# Editing a nanobody against a Fusobacterium acetyltransferase

An arginine on one strand of the target stood out in a site that also held glutamates, methionines and tyrosine-bearing loops. The target was the [ribosomal protein bS18]-alanine N-acetyltransferase of Fusobacterium, and the binder was a nanobody. All structures and binding changes here were computed, and none was measured at the bench.

Target sequence: MLILDYENSCEDIARLEKEIFKFSSYSKKEIEEMLENKSMYKFISAKEDGKILGYIIIFDNSESLEIMKIGVIPEARKRGIGTLLIKEMKKMEKDIFLEVRENNMTAISFYKENFFVEVGKRKNYYKDTGEAAIIMCWNR

Starting nanobody: EVQLVESGGGLVQTGDSLRLSCAASGSTSDEYETAWFRQAPGKQRELVARVFTDGATQYADFAKVRFTISRDTAKQTVYLQMSSLRPEDTAVYYCAVFVEGRFYWGQGTQVTVSS

Here is the predicted structure of the unmutated complex.
């Protein structure tokens, strides 16, 4: 049975960060600091039989929300887990922003399917590649 | 890696103006989204204003009329101009930069507004 969980361990999230994002992963210390700051950071995971299949890290600046990370383990992809996490985030009833590499066509397509639209572009944003960031928004 | 130094805080009277400064070491201020947050005693840290790398801005509702965020690329500094200060603006004000999914925070500067 697939459930959404708002209480997440630092160890589980840090492990999944390394597995899914590798070089852009948050450290265990960074995850711990975010989890301690519940007023600004929200973590939601999708779990099946106690196993985390995906998670979203949300920054709430009181005016709007930002997707810091959204990840789904490889073996659970194409099951709508990412869409489920986005739908749960939309219940917070604030505009949602995100930044994505201009060449990450898979992620951009995913966000468009979830009714995000491009609202800006930041040239030479990602230092490792020189790529622009595409700024996308969903308005409540 | 990025070090931020806030300055310009202090004790002022209701109705006064104050300008806070945030200087970033090791890079130019126009390379990063920069924001001011504040935290009053016993309260949650909250956004005041932010300026994106392209110069666009976002303000909290309480700040839209009275506060202005600006970037001076020649000085590599981001400012928060605060006017018509009120006792409820009393807080520690933090500069932060946001780059590639991470916030880097300054140590904060105290602003105290007496009645």
């Amino acid at each position: 049975m697939l459930i959404l969980d708002y209480e997440n361990s630092c160890e589980d999230i840090a492990r999944l960060e390394k597995e899914i994002f590798k070089f852009s992963s948050y450290s265990k210390k960074e995850i711990e600091e975010m989890l301690e700051n519940k007023s600004m950071y929200k973590f939601i995971s999708a779990k099946e039989d106690g196993k985390i299949l995906g998670y979203i890290i949300i920054f709430d600046n009181s005016e709007s929300l930002e997707i810091m990370k959204i990840g789904v383990i490889p073996e659970a992809r194409k099951r709508g887990i990412g869409t489920l996490l986005i739908k749960e985030m939309k219940k917070m009833e604030k505009d949602i922003f995100l930044e994505v590499r201009e060449n990450n066509m898979t992620a951009i397509s995913f966000y468009k399917e979830n009714f995000f639209v491009e609202v800006g572009k930041r040239k030479n944003y990602y230092k490792d590649t020189g790529e622009a960031a595409i700024i996308m928004c969903w308005n409540r | 890696e990025v070090q931020l130094v806030e300055s310009g805080g202090g004790l002022v009277q209701t109705g006064d103006s104050l300008r806070l400064s945030c200087a970033a070491s090791g890079s130019t201020s126009d390379e990063y989204e920069t924001a001011w947050f504040r935290q009053a005693p016993g309260k949650q840290r909250e956004l005041v204003a932010r300026v994106f790398t392209d110069g666009a801005t976002q303000y909290a509702d309480f700040a839209k009329v009275r506060f202005t965020i600006s970037r001076d690329t020649a000085k590599q500094t981001v400012y928060l101009q605060m006017s018509s200060l009120r006792p409820e603006d009393t807080a520690v004000y933090y500069c932060a930069v946001f780059v590639e999914g991470r916030f880097y925070w300054g140590q904060g500067t105290q602003v105290t507004v007496s009645s």

Numbering runs sequentially along each chain and follows no antibody scheme. In the starting model, the nanobody's CDR3 lay against the target's Tyr26, Met68 and Tyr125, its CDR2 met the target's Glu66 and Arg122, and its framework covered the target's Met40 and Phe59. Every edit was made in the nanobody, on the running best, which began as the starting design.

## 1. Phe98→Tyr

Phe98, in CDR3, packed against the target's Met68 and Glu99. With Phe98→Tyr made, recognition of the target was predicted to continue essentially unaltered. Tyrosine kept both contacts, and its hydroxyl apparently added nothing useful. The edit was not kept.

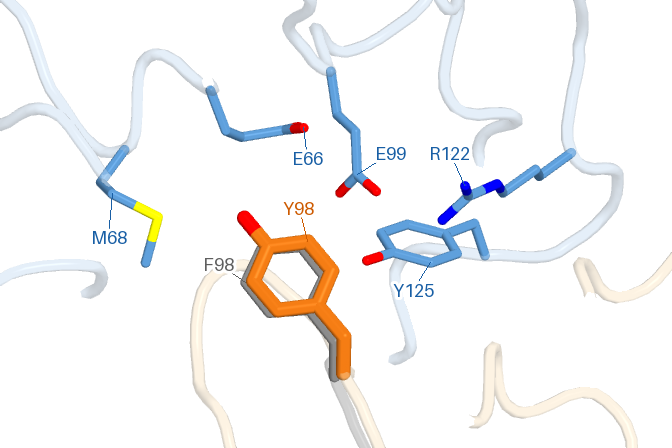
Phe98→Tyr near the target's Met68 and Glu99, with the old side chain gray, the new one orange and target residues blue. In every panel, a dashed line is a polar contact in that particular model; only those that persist from model to model count as bonds in the text.

## 2. Glu31→Lys

Glu31, in CDR1, had no consistent partner on the target. Introduced into the running best, Glu31→Lys produced no net change in predicted binding. The lysine hydrogen-bonded to the backbone of the target's Asn124, but such a bond from a flexible side chain may barely repay the loss of water and mobility. Glu31 stayed.

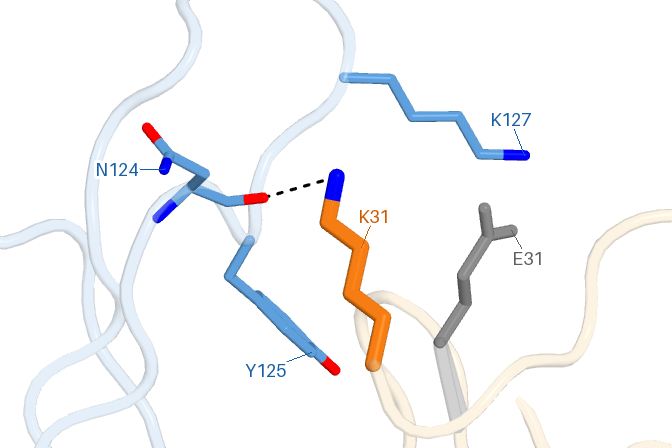
Glu31→Lys beside the target's Asn124, Tyr125 and Lys127.

## 3. Phe98→Leu/Phe103→Tyr

Both CDR3 phenylalanines touched the target's Met68, with Phe98 also on its Glu99 and Phe103 on its Phe59. Together, the edits tended to improve modelled binding, and this variant became the running best.

Leu98 stayed on the target's Glu99 and made a backbone hydrogen bond to its Tyr125. Tyr103 kept the ring's packing and added a hydrogen bond to the target's Glu66. Tyrosine plausibly suited a hydrophobic patch with an acidic rim, though neither edit could be credited alone.

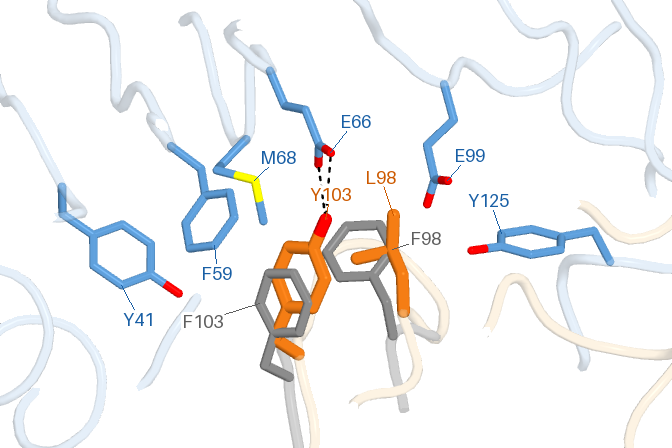
Phe98→Leu/Phe103→Tyr among the target's Phe59, Glu66, Met68, Glu99 and Tyr125.

## 4. Val99→Leu/Tyr103→Gly

In CDR3, Val99 only grazed the target's Tyr125, while Tyr103 engaged its Phe59, Glu66 and Met68. Once both edits were made, recognition was predicted to deteriorate sharply. Neither new residue held a contact, and the binder's Leu98 came away from the target's Glu99 and Tyr125. Removing the ring was the likelier cause, although the edits were not separated. The pair was dropped.

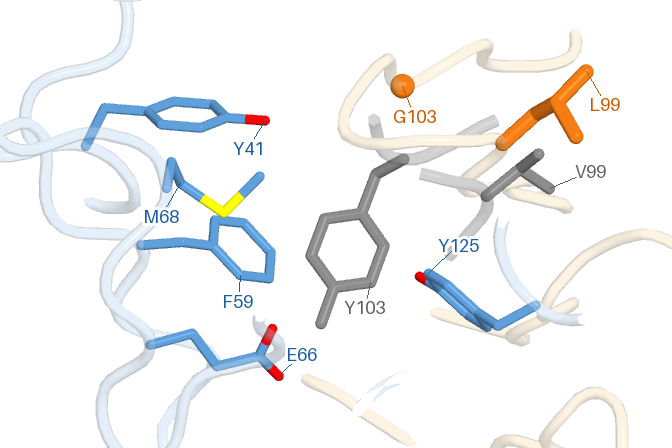
Val99→Leu/Tyr103→Gly with the target's Phe59, Glu66, Met68 and Tyr125.

## 5. Val99→Lys

This edit put a long, charged side chain where Val99 brushed the target's Tyr125. In the running best, it produced no appreciable change in computed binding. Lysine touched the same tyrosine just as lightly, suggesting that its charge had nothing to pair with. Valine remained.

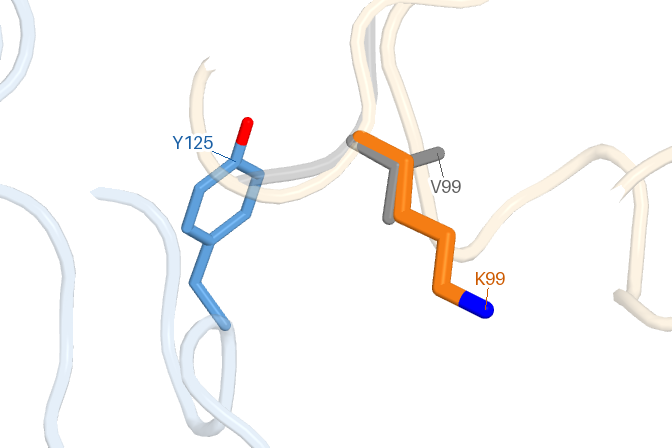
Val99→Lys next to the target's Tyr125.

## 6. Gln58→Arg

Gln58, in CDR2, by now made only glancing contact with the target's Glu63 and Ser64. Gln58→Arg tended to leave predicted binding alone. The arginine skimmed the target's Phe97 and formed no salt bridge with Glu63, so a nearby acid was apparently not enough to reward a positive charge. The edit was set aside.

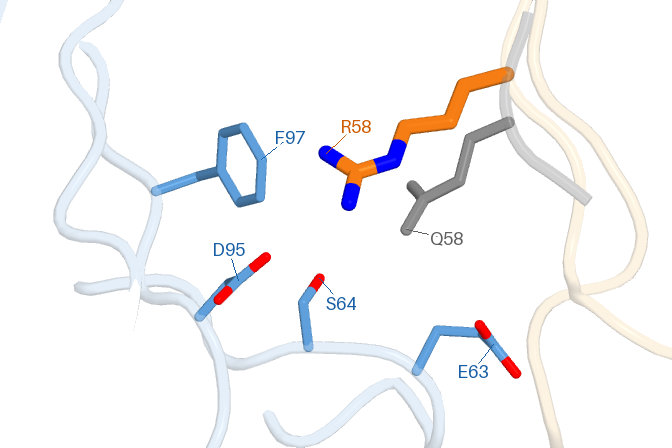
Gln58→Arg near the target's Glu63, Ser64 and Phe97.

## 7. Phe52→Gly/Arg102→Tyr

Phe52, in CDR2, lightly touched the target's Arg122. Arg102, in CDR3, packed on the target's Tyr26, formed a salt bridge with its Glu30 and hydrogen-bonded to its Ser25 backbone. With both replaced, recognition was expected to deteriorate severely, and the variant was discarded. The complex could not be modelled reliably, so no new contacts could be read and neither edit could be singled out.

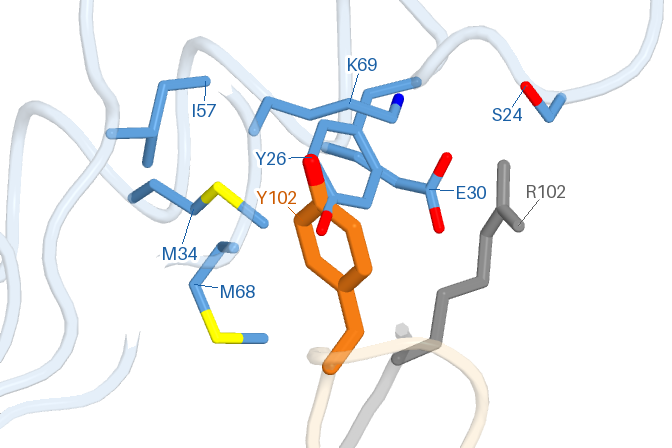
Arg102→Tyr near the target's Tyr26 and Glu30, with the variant laid onto the earlier design's pose.

## 8. Arg50→Leu/Leu98→Ser

Arg50, in CDR2, formed a salt bridge with the target's Glu66, and Leu98 met its Glu99 and Tyr125. Introduced into the running best, the pair produced a large loss in predicted binding and was rejected. The model settled on no trustworthy arrangement. Leucine could not pair with a glutamate and serine offered little packing surface, so either edit might have been responsible.

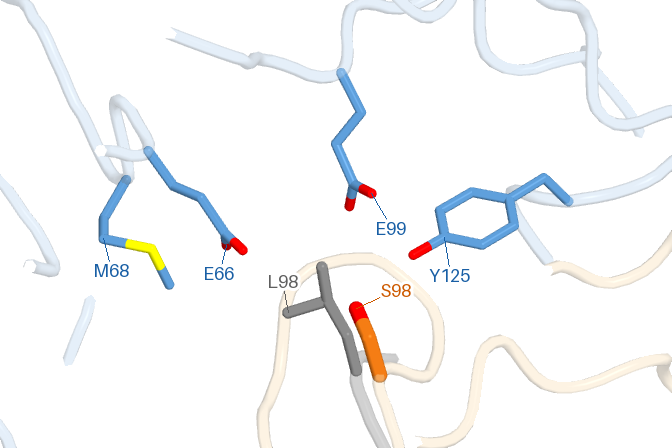
Leu98→Ser near the target's Glu99 and Tyr125, with the variant laid onto the earlier design's pose.

## 9. Tyr103→Thr

Tyr103 lay across the target's Phe59 and Met68 and hydrogen-bonded to its Glu66. Tyr103→Thr tended to worsen modelled binding greatly. Threonine scarcely reached the target's Tyr41 and Met68, and the binder's Leu98 again lost its contacts. This single edit suggested that the patch needed a large ring, for which a hydroxyl on a short side chain was no substitute. Tyr103 stayed.

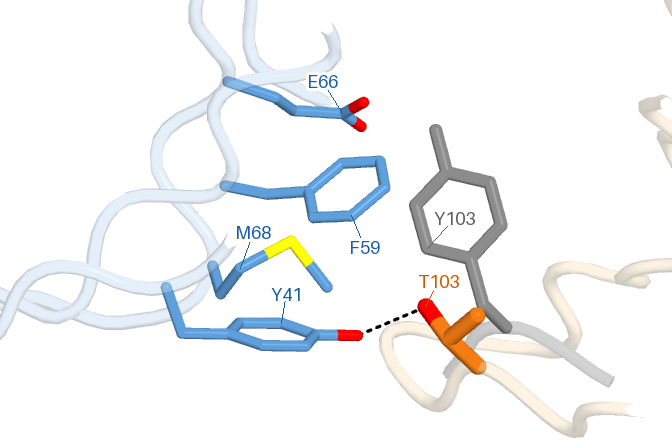
Tyr103→Thr facing the target's Tyr41, Phe59, Glu66 and Met68.

## 10. Val99→Ser

Here a small polar residue replaced Val99, at the fringe of the target's Tyr125. With this edit made, recognition was predicted to continue much as before. Serine kept the faint contact, and a few contacts elsewhere lapsed at no evident cost. As with lysine, the side chain seemed to matter little. Valine was retained.

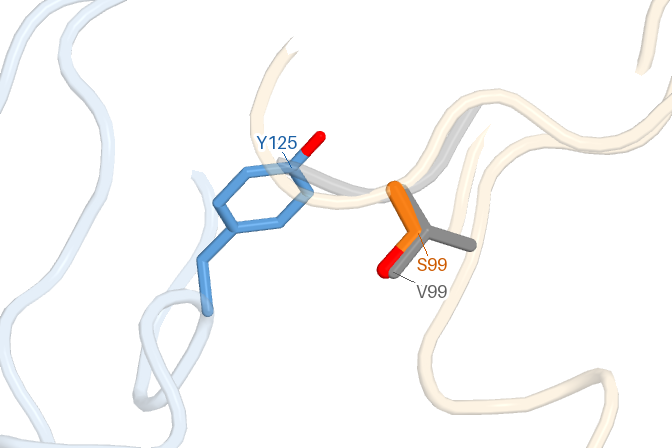
Val99→Ser next to the target's Tyr125.

## 11. Asp54→Thr

Asp54, in CDR2, had begun in a salt bridge with the target's Arg122 but hardly touched it in the running best. Introduced there, Asp54→Thr produced a gain in predicted binding, and the variant became the new running best.

Thr54 packed against the target's Gly120. The binder's Phe52 settled on the target's Phe97, Arg50 gained a hydrogen bond to the target's Ser64, and Glu31 met the target's Arg122. A neutral side chain probably let CDR2 sit closer than a poorly paired charge had. The hydrogen bonds of the binder's Leu98 and Tyr103 disappeared, so neither seemed essential.

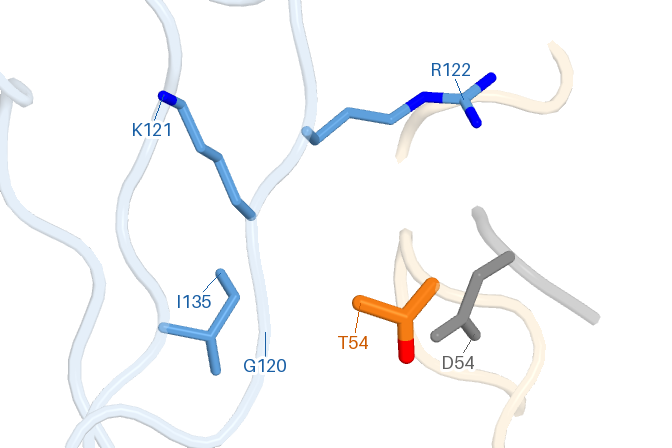
Asp54→Thr beside the target's Gly120, Lys121, Arg122 and Ile135.

## 12. Glu100→Arg/Gly101→Pro

In CDR3, Glu100 lay along the target's Tyr125 and Tyr126, with hydrogen bonds to its Tyr125 and Lys127. Gly101 made a backbone hydrogen bond to the target's Tyr26. The two edits tended to worsen computed binding and were not kept.

Arg100 turned to a salt bridge with the target's Glu66, while Pro101 packed on the target's Tyr26 and Lys69. The new contacts apparently did not make up for leaving the Tyr125 loop.

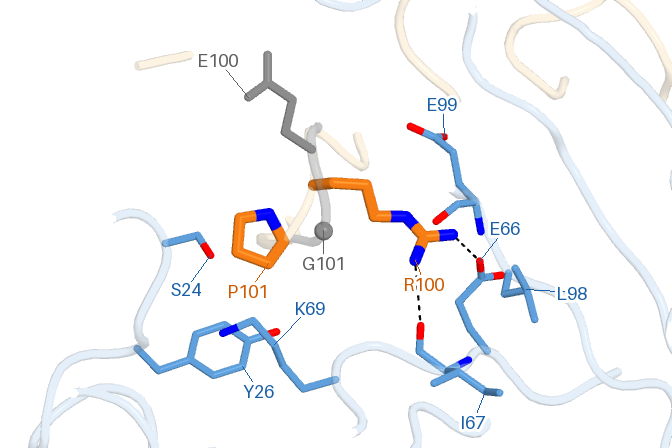
Glu100→Arg/Gly101→Pro among the target's Tyr26, Glu66, Lys69 and Glu99.

## 13. Gly101→Pro/Arg102→Leu

Gly101 and Arg102 both met the target's Tyr26, and Arg102 also engaged its Ser25 and Glu30. With both edits made, recognition was predicted to deteriorate steeply. Pro101 moved onto the target's Tyr26, Glu30 and Met34, and Leu102 shifted to the target's Glu33. This displacement suggested that the loop no longer fitted as before. The running best was unchanged.

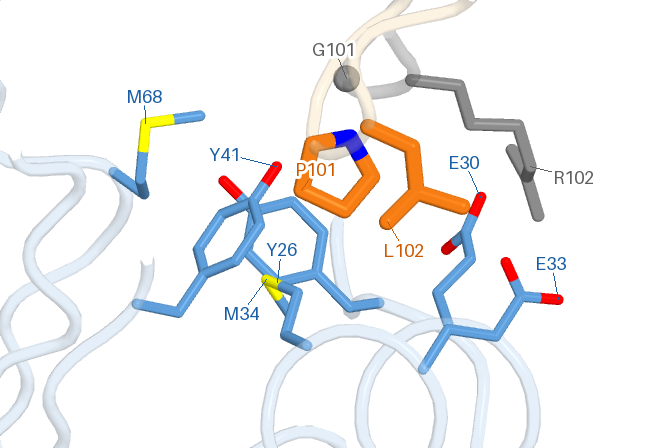
Gly101→Pro/Arg102→Leu near the target's Tyr26, Glu30, Glu33 and Met34, with the old binder laid onto the new pose.

## 14. Arg102→Leu

This variant replaced only Arg102, the partner of the target's Ser25, Tyr26 and Glu30. Introduced into the running best, the edit produced no net change in modelled binding and was not adopted.

Leucine still packed on the target's Tyr26 and Glu30, and the binder's Glu31 gained a salt bridge with the target's Arg122. Packing at position 102 therefore seemed to matter more than charge. The previous variant's loss pointed to rigid Pro101, alone or combined with leucine.

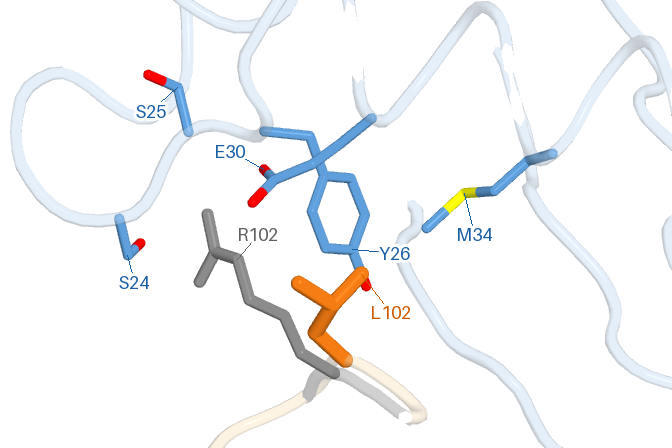
Arg102→Leu against the target's Ser25, Tyr26 and Glu30.

## 15. Arg50→His/Glu100→Val

Arg50 bonded to the target's Ser64 and Glu66, while Glu100 followed its loop from Tyr125 to Lys127. This pair tended to worsen predicted binding markedly and was dropped.

His50, shorter and mostly uncharged, found no lasting partner. Val100 held both target tyrosines but lost the bond to the Lys127 backbone. The binder's Phe52 and Thr54 also left the target's Phe97 and Gly120, hinting that Arg50 had steadied CDR2, though the edits were not tested apart.

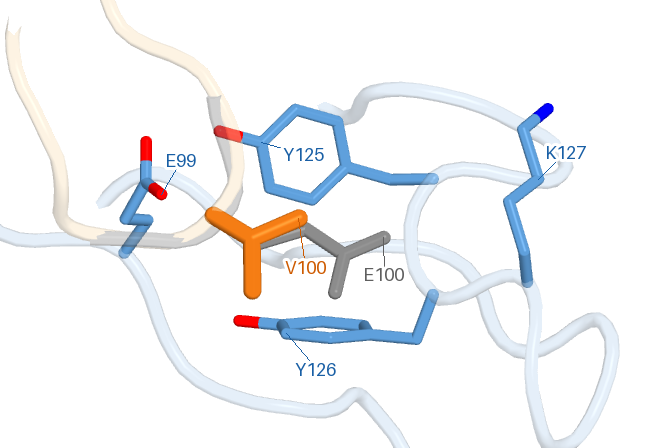
Glu100→Val beside the target's Tyr125, Tyr126 and Lys127.

## 16. Phe52→Tyr/Leu98→Ile

Phe52 rested on the target's Phe97, and Leu98 on its Glu99. With both edits made, recognition was expected to deteriorate heavily. Tyr52 moved to the target's Arg122, and Ile98 merely brushed its Tyr125. Although both changes were conservative, an extra hydroxyl or a branch nearer the backbone may have spoiled a close fit. Neither was carried forward.

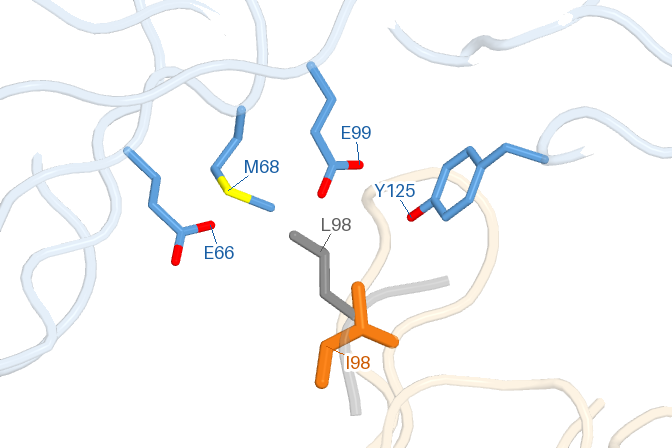
Leu98→Ile among the target's Met68, Glu99 and Tyr125.

## 17. Glu33→Pro/Arg50→Ile

The binder's Glu33, in CDR1, sat near the like charges of the target's Glu66 and Glu99, while Arg50 bonded to the target's Ser64 and Glu66. Introduced into the running best, the pair produced a large loss in computed binding and was rejected.

Pro33 packed on the target's Arg122, and Ile50 held no contact. Any relief from repulsion was presumably outweighed by the missing salt bridge or by proline's constraint on the backbone.

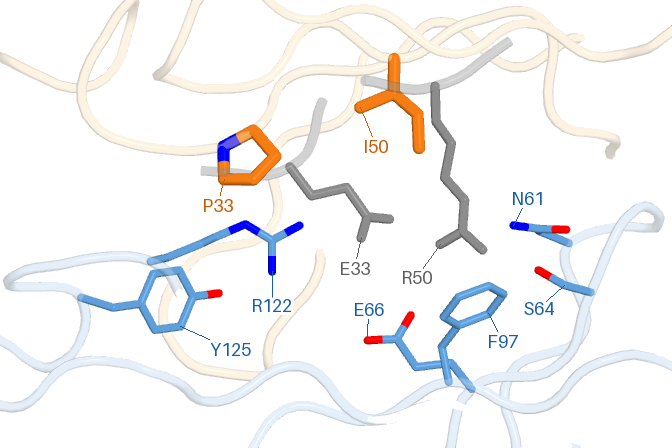
Glu33→Pro/Arg50→Ile near the target's Ser64, Glu66 and Arg122.

## The final design

The best design overall was variant 11, carrying Asp54→Thr/Phe98→Leu/Phe103→Tyr. Its interface was modelled confidently, and its predicted binding was far better than that of the start.

Final nanobody: EVQLVESGGGLVQTGDSLRLSCAASGSTSDEYETAWFRQAPGKQRELVARVFTTGATQYADFAKVRFTISRDTAKQTVYLQMSSLRPEDTAVYYCAVLVEGRYYWGQGTQVTVSS

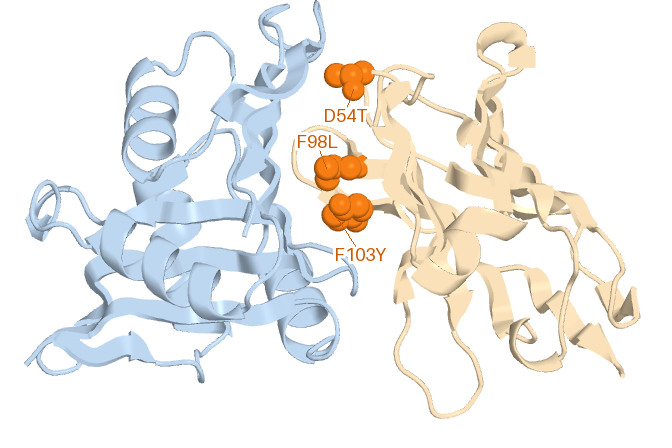
The whole final complex, with the target pale blue, the binder pale orange and the side chains that differ from the start as orange spheres.

## What the predictions favored

The clearest preference was for an aromatic ring at binder position 103, over the target's Phe59 and Met68. Beside it, the predictions favored Leu98 on the target's Glu99 and Glu100 along the target's Tyr125 loop, though both rested on paired edits. Position 102 could cover the target's Tyr26 and Glu30 with either arginine or leucine, while position 99 accepted valine, lysine or serine.

In CDR2, the favored set was Arg50 paired with the target's Glu66, Phe52 on its Phe97, and a small neutral threonine at 54 against its Gly120. Every variant lacking Arg50 or Phe52 fared much worse, but each also carried a second edit. The binder's framework residues Phe37, Arg45, Leu47 and Trp105, never varied, completed the interface over the target's Met40, Phe59 and Asn61.

The predictions argued against a small residue at 103, proline in place of Gly101, and side chains at 50 unable to pair with the target's Glu66. Adding positive charge at binder positions 31, 58 or 99 brought no predicted benefit.